Client: An arginine stands among glutamines and leucines on a helix of my target, the phenylalanyl-tRNA synthetase alpha chain from Amycolatopsis. What suits the surface around it?

Target: MSALPPVRRDLSIAVAAEDRAEDLGDRVRTALGEDADLVESVEIRHETPCAQLPQQALARLGAERHQKNLLVRLVLRPLDRTLSDAEANVLRDRAYAALHQGTEHQWSGSQPPQRKRGEAPGSRDSGFR

Starting nanobody: EVQLAESGGGLVEPGGSLRLSCAASGRISDITYLGWGRQAPGKQRELVATINSDGRTDYVDSVKGRFTISRDNAKNTVYLQMNSLKPEDTAVYYCNAVRPYGPNFFENSWGQGTQVTVSS

The two are predicted to dock like this:
């Protein structure tokens, strides 16, 4: 394991109810191609069946009641140099595009999710308070 | 941590009414939605009614017009008035609190549940 510090990014996504962390890890590594070796782990931090979400939450995700909402932590560990925040955000956005199965995309080309209150980034609005 | 305590369940005939109550206590300042879910035998638990801090309500289609969610902010209590009950409403009903963590993630807290049985 590299001695360089890891970079962590959290993603809020909608996926099929049967998807597991192994499935997500495989999808991220396939999507990242040459950068797959940077992926130390893809961890499910929390999951909620979409049938248990308020309607506004489903609308923001573009998700259906048969799916599930996951908070996923992407852990990137550089092998030979540090990753800038900009580089990590590109990798996060590519992972998001590969994982999210809802019709509303919030993280594509947007802000980092890493935050004190379990935060999600990226908004066309004035951001979150 | 939030604690949710439900009451008001029971046995009722089809067409009857029940009123469920849920007292919320503990860490309640960051709750964005209060609501009621239910779990029928062999089925997934689902939200059926929610109310946000502005008083806006949402219902699943199967209960619209029959169920009414309301809240008493002074008592930190949420209610579900269930009218015109049908056998398919038979379920364990759970009080629910929802916190948003960031723009698209939501975490649920649930009470212990109260049984509602609609049977002749």
């Amino acid at each position: 394991m590299s001695a360089l510090p890891p970079v962590r990014r959290d993603l809020s996504i909608a996926v099929a109810a049967e998807d597991r962390a192994e499935d997500l890890g495989d999808r991220v590594r396939t999507a990242l191609g040459e950068d797959a070796d940077l992926v130390e782990s893809v961890e499910i931090r929390h999951e909620t069946p979409c049938a248990q979400l308020p309607q506004q939450a489903l609308a923001r995700l573009g998700a259906e009641r048969h799916q599930k909402n996951l908070l996923v932590r992407l852990v990137l560990r550089p092998l030979d140099r540090t990753l800038s925040d900009a580089e990590a955000n590109v990798l996060r956005d590519r992972a998001y595009a590969a994982l999210h199965q809802g019709t509303e995309h919030q993280w594509s080309g947007s802000q980092p999710p890493q935050r004190k209150r379990g935060e999600a980034p990226g908004s066309r609005d004035s951001g979150f308070r | 941590e939030v604690q949710l305590a439900e009451s008001g369940g029971g046995l009722v005939e089809p067409g009857g009414s029940l009123r469920l109550s849920c007292a919320a206590s503990g860490r309640i300042s960051d709750i964005t939605y209060l609501g009621w879910g239910r779990q029928a035998p062999g089925k997934q638990r689902e939200l059926v009614a929610t109310i946000n801090s502005d008083g806006r309500t949402d219902y699943v289609d199967s209960v619209k017009g029959r169920f009414t969610i309301s809240r008493d902010n002074a008592k930190n209590t949420v209610y579900l008035q269930m009218n015109s009950l049908k056998p398919e409403d038979t379920a364990v009903y759970y009080c629910n609190a929802v916190r948003p963590y960031g723009p698209n993630f939501f975490e649920n807290s649930w009470g212990q549940g109260t049984q509602v049985t609609v049977s002749s």

Consultant: All structures and binding effects here are model predictions, and experiments might disagree. Numbering is sequential along each chain, not by an antibody scheme. Substituted residues are always the binder's.

Client: Take Arg56→Tyr + Gly102→Leu + Pro103→Tyr + Phe105→Leu. Arg56 grazes target Gln56, and Gly102 and Pro103 have no steady partner. Phe105 hydrogen-bonds target Ser12 through its backbone and packs against target His46, Asn69, Leu70 and Leu71.

Consultant: Predicted affinity decreases, and no reliable pose emerges. Leucine may cover those strands less well than a ring, but nothing isolates it.

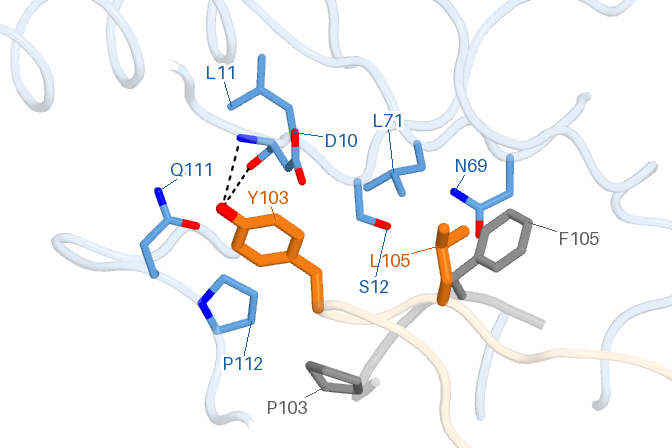
Phe105→Leu and Pro103→Tyr near target Ser12, Asn69 and Leu71, with old side chains gray, new ones orange and target residues blue. The close-ups each come from a single predicted structure, whose polar contacts are dashed; the description keeps to bonds found in a majority of the models.

Client: And Pro103→Leu + Asn104→Thr + Phe106→Ile + Asn108→Pro? Beside the unengaged Pro103, Asn104 hydrogen-bonds target Ser12 and Arg60. Phe106 meets target Thr48, Leu53 and Ala57, and Asn108 bonds to target Gln52's backbone.

Consultant: Predicted affinity decreases sharply, leaving the placement uncertain. Proline and beta-branched residues restrict a backbone, so they may distort CDR3.

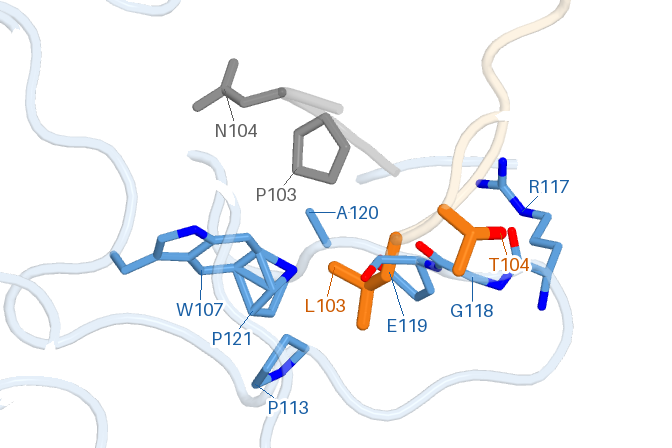
Pro103→Leu and Asn104→Thr overlaid on the earlier pose, with target Trp107, Arg117 and Glu119.

Client: What about Tyr33→Ser + Asp58→Thr + Val98→Ile + Asn108→Trp? Tyr33, in CDR1, lies against target Pro54 and Gln56 and hydrogen-bonds the latter. Asp58 touches target Gln55, Val98 target Pro54, and Asn108 target Gln52.

Consultant: There is a large decrease in predicted affinity, with no dependable pose. Losing the ring over the target's proline is one possible cause.

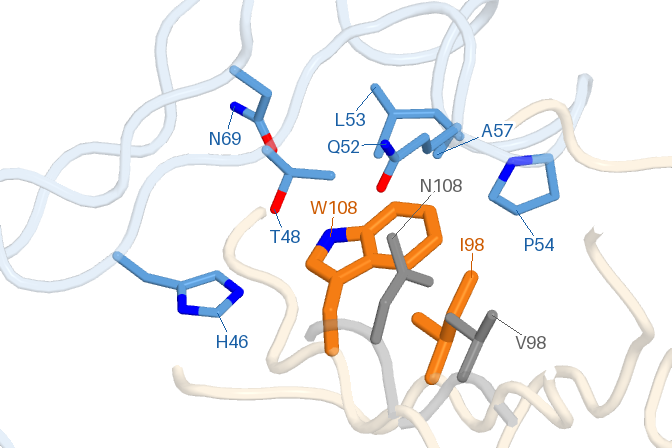
Asn108→Trp and Val98→Ile near target Gln52, Leu53 and Pro54.

Client: Suppose Asn104→Gly alone, at the residue bonding to target Ser12 and Arg60?

Consultant: Predicted affinity holds about level, so the starting design remains the running best. Glycine only brushes the target, and framework contacts with target Ala51 disappear. However, binder Pro103 gains a backbone bond to target Ser12, while binder Phe106 reaches target Leu61 and Asn69. The loop seems to compensate.

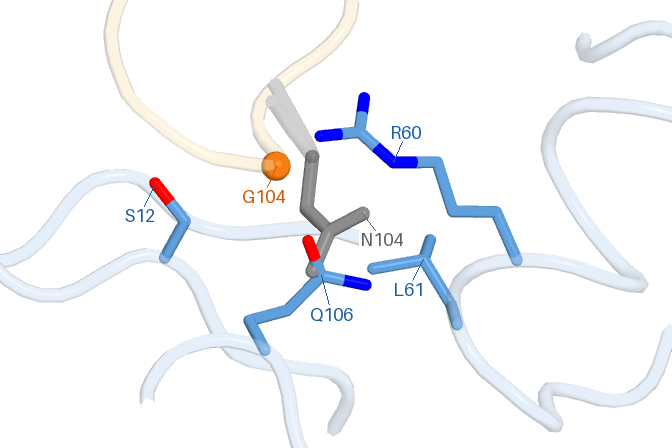
Asn104→Gly near target Ser12, Arg60 and Leu61.

Client: Next is Arg56→Thr + Pro103→Phe + Asn104→Arg + Phe105→Lys. The first two contribute little contact, Asn104 bonds to target Arg60, and Phe105 covers the strands.

Consultant: Predicted affinity decreases steeply, and the pose is unresolved. Positive charges may be unwelcome near target Arg60 and the strand leucines.

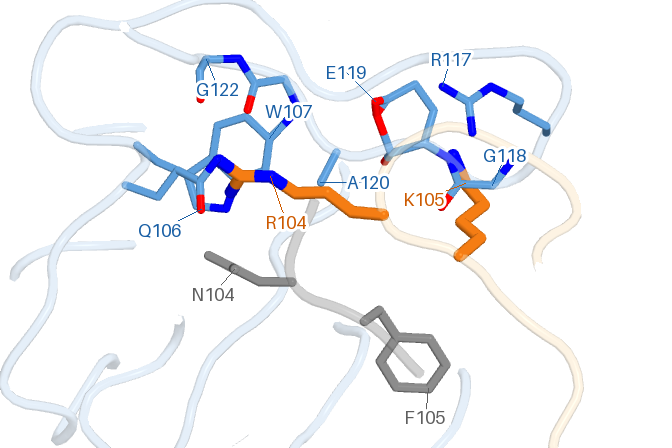
Phe105→Lys and Asn104→Arg overlaid on the earlier pose, with target Gln106, Trp107 and Glu119.

Client: How does Asp58→Glu + Val98→Pro + Asn104→Trp + Phe106→Leu fare? The old residues touch target Gln55, Pro54, Arg60 and Leu53, respectively.

Consultant: It decreases predicted affinity and yields no trustworthy pose. Proline could disturb the base of CDR3, or leucine could underfill Phe106's place, but the effects are inseparable.

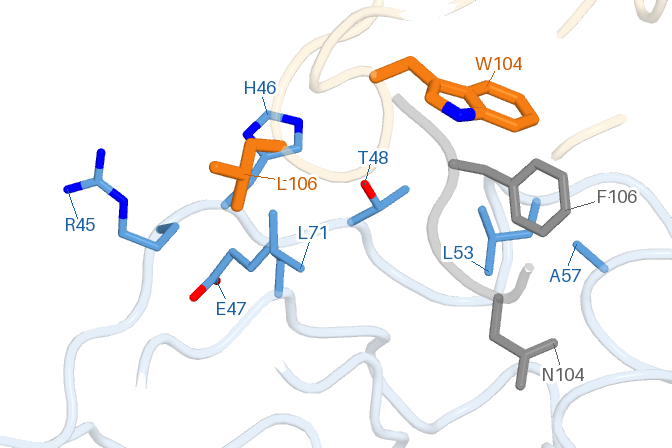
Asn104→Trp and Phe106→Leu overlaid on the earlier pose, with target Thr48, Leu53 and Ala57.

Client: And just Tyr33→Gln, where the ring rests on target Pro54 and Gln56?

Consultant: That alone brings a large decrease in predicted affinity, with no convincing placement. Glutamine can still hydrogen-bond, so the missing feature is probably the flat aromatic face, a good partner for proline.

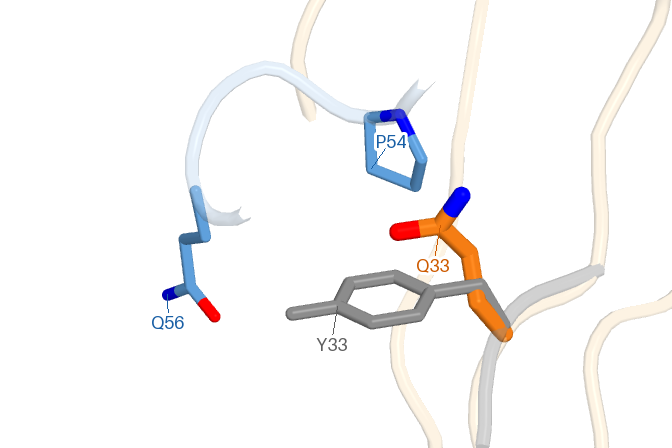
Tyr33→Gln overlaid on the earlier pose, with target Pro54 and Gln56.

Client: Consider Tyr33→Thr + Arg56→Leu + Pro103→Ala + Phe106→Ile. The two rings pack around target Pro54 and Leu53, while Arg56 and Pro103 scarcely engage.

Consultant: Predicted affinity decreases heavily, and no pose is secure. Removing Tyr33's ring might suffice to explain it.

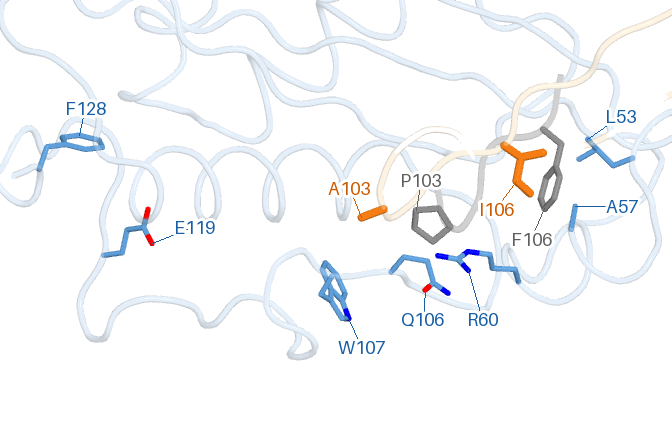
Phe106→Ile and Pro103→Ala with target Leu53, Ala57 and Arg60.

Client: What of Pro100→Glu? That CDR3 proline has no lasting target contact.

Consultant: Predicted affinity increases greatly, and this variant becomes the running best. Glu100 forms a salt bridge with target Arg60, the likely source of the gain. The pose shifts too: binder Tyr33 adds packing on target Ala57, and binder Asp58 takes over its hydrogen bond to target Gln56. Framework Glu46 loses its salt bridge to target Arg65.

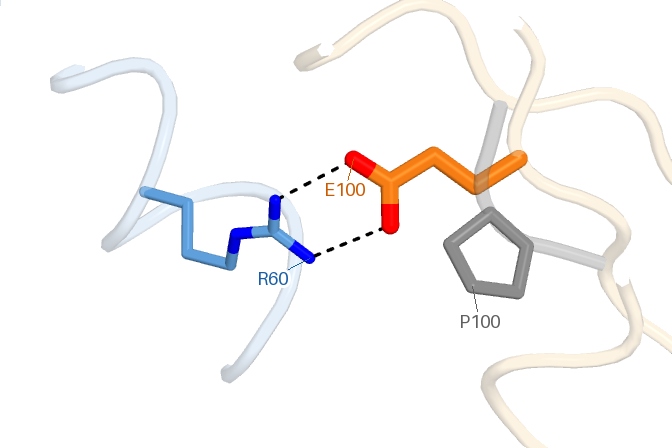
Pro100→Glu with target Arg60.

Client: On that background, Thr32→Gln + Tyr33→Leu + Gly102→Leu + Asn104→Trp? Thr32 skims target Arg60, Tyr33 covers target Pro54, Gln56 and Ala57, and Gly102 is free. Asn104 now contacts target Arg60, Leu61, Asn69 and Gln106.

Consultant: A steep decrease in predicted affinity follows, without a reliable pose. Leucine may be no substitute for the ring at 33, though added bulk in CDR3 could also contribute.

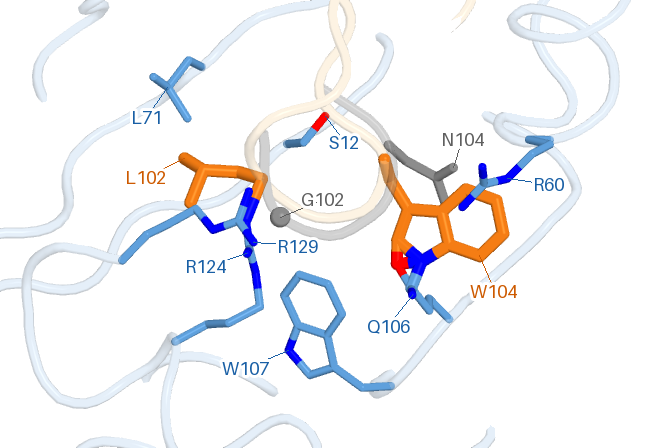
Asn104→Trp and Gly102→Leu with target Ser12, Arg60 and Leu71.

Client: And Tyr33→Phe alone, against target Pro54, Gln56 and Ala57?

Consultant: Predicted affinity is essentially unchanged, and the running best keeps tyrosine. Phenylalanine packs on the same residues, although the pose shifts and binder Tyr101 leaves target Ala120 and Pro121. The ring appears to matter more than the hydroxyl.

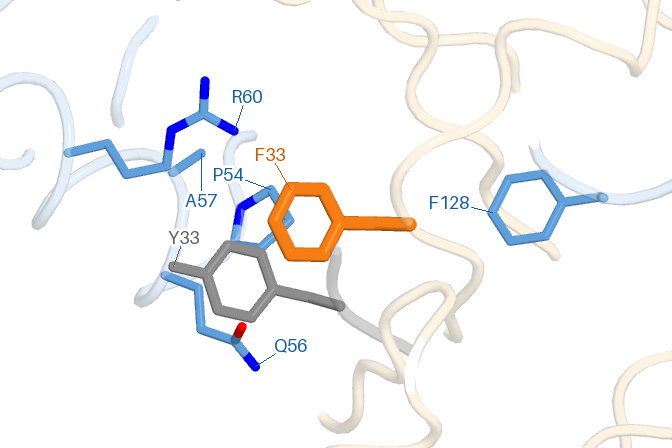
Tyr33→Phe with target Pro54, Gln56 and Ala57.

Client: Then Tyr33→Asn + Arg56→Tyr + Glu100→Trp + Asn104→Gln? Tyr33 covers target Pro54, Gln56 and Ala57, Arg56 now bonds to target Gln56, and Glu100 and Asn104 both engage target Arg60.

Consultant: Predicted affinity decreases by a wide margin. In a shifted pose, Asn33 retains only target Pro54, Tyr56 has no steady partner, and Trp100 merely packs against target Arg60. Gln104 makes new hydrogen bonds, including to target Ser12 and Tyr96, but these apparently cannot replace the ring and salt bridge.

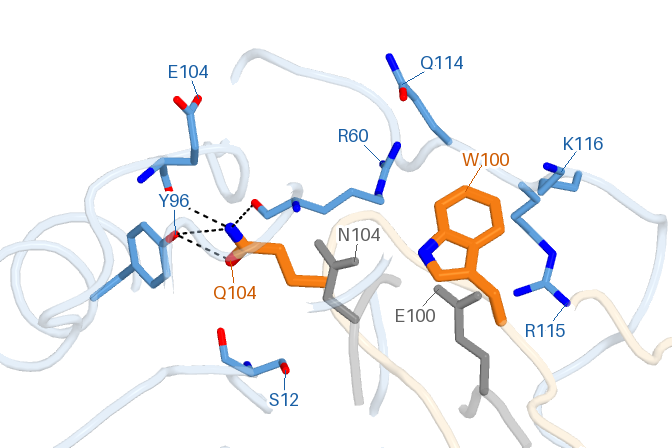
Asn104→Gln and Glu100→Trp with target Ser12, Arg60 and Tyr96.

Client: What happens with Tyr33→Phe + Asp58→Asn + Tyr101→Val + Asn104→Gly? Tyr33 sits on target Pro54, Asp58 bonds to target Gln56, Tyr101 lies along target Glu119 to Pro121, and Asn104 bonds to target Arg60 and Asn69.

Consultant: The decrease in predicted affinity is large. The pose moves, Asn58 hardly reaches target Gln56, and Val101 finds no partner. Phe33 keeps its packing, and Gly104 only its backbone bond. Those two are each tolerated alone, glycine in the starting design, so suspicion falls on 58 and 101.

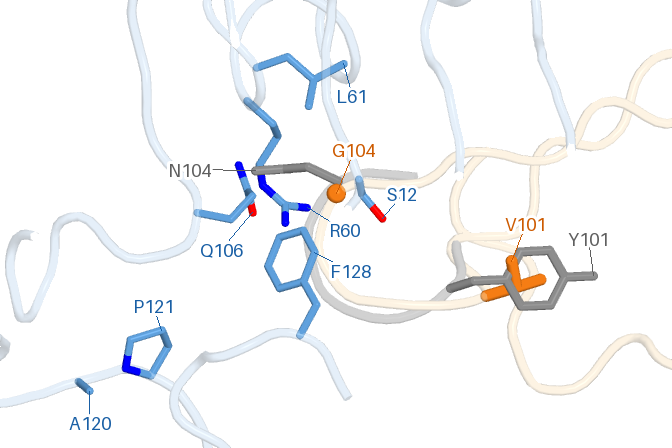
Asn104→Gly and Tyr101→Val with target Arg60, Ala120 and Pro121.

Client: How about Asp58→Glu + Gly102→Ala + Asn104→Leu + Asn108→Ala? Asp58 bonds to target Gln56, Gly102 has no steady contact, Asn104 bonds to target Arg60 and Asn69, and Asn108 to target Gln52.

Consultant: Predicted affinity increases, and all four carry into the running best. As the pose adjusts, Glu58 hydrogen-bonds the backbone of target Gln55 and Gln56, and Ala102 touches target Leu71. Leu104 packs against target Arg60 and Gln106, keeping the backbone bond to target Asn69, while Ala108 barely engages. Binder Tyr101 moves onto target His46. Longer reach and added nonpolar contact plausibly help, but no single substitution can be credited.

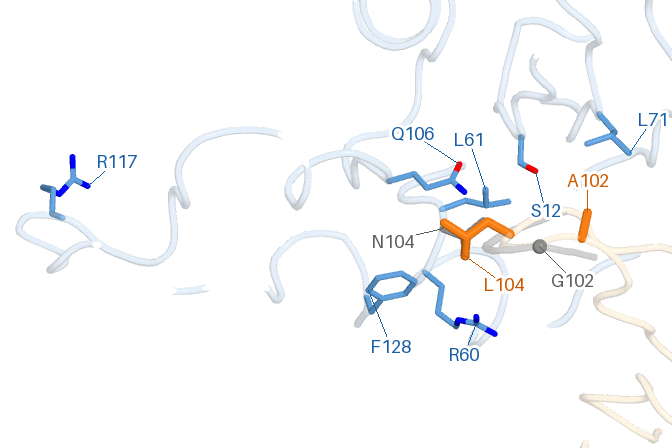
Asn104→Leu and Gly102→Ala with target Arg60, Leu71 and Gln106.

Client: And Arg56→Tyr + Glu58→Gln + Leu104→Arg + Phe105→Ile? Arg56 grazes target Gln56, Glu58 holds the helix backbone, Leu104 lies against target Arg60, and Phe105 spans target His46 to Thr48 and Asn69 to Leu71.

Consultant: Predicted affinity decreases substantially. Tyr56 finds target Phe128, but Gln58 loses the backbone bonds, Arg104 leaves target Arg60, and Ile105 packs only on target Ser12 and Leu71. Reduced strand coverage and charge repulsion are plausible causes.

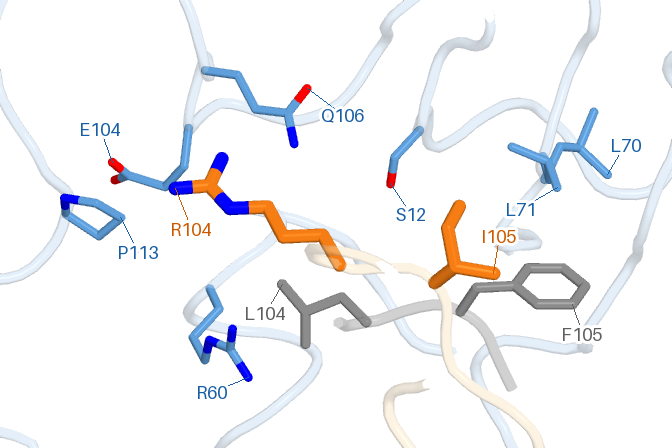
Leu104→Arg and Phe105→Ile with target Ser12, Arg60 and Leu71.

Client: Which design is best overall?

Consultant: The one with Asp58→Glu + Pro100→Glu + Gly102→Ala + Asn104→Leu + Asn108→Ala. Its predicted affinity is far above the start's, and its modelled interface is confident.

Final design: EVQLAESGGGLVEPGGSLRLSCAASGRISDITYLGWGRQAPGKQRELVATINSDGRTEYVDSVKGRFTISRDNAKNTVYLQMNSLKPEDTAVYYCNAVREYAPLFFEASWGQGTQVTVSS

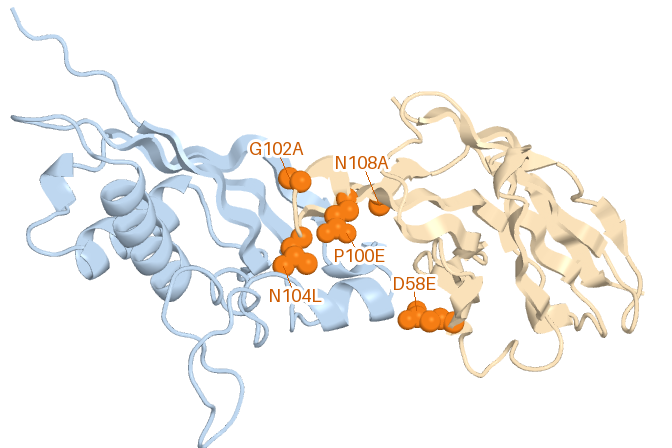
The whole final complex, target pale blue and binder pale orange, with side chains that differ from the start as orange spheres.

Client: So what does this target want?

Consultant: The predictions most clearly favor glutamate at binder position 100, paired with target Arg60, and an aromatic ring at 33, over target Pro54, Gln56 and Ala57. They also favor keeping Phe105 across the strands and Phe106 against target Leu53, Ala57, Arg60 and Leu61, with CDR3 backbone bonds to target Ser12, Thr48 and Asn69. Neither phenylalanine is tested alone. Glu58, Ala102, Leu104 and Ala108 are favored as a group, alongside the retained Tyr101.

They disfavor nonaromatic residues at 33, 105 and 106, arginine or tryptophan at 104, and loss of the acid at 58 or 100, though most of those warnings come from combined substitutions.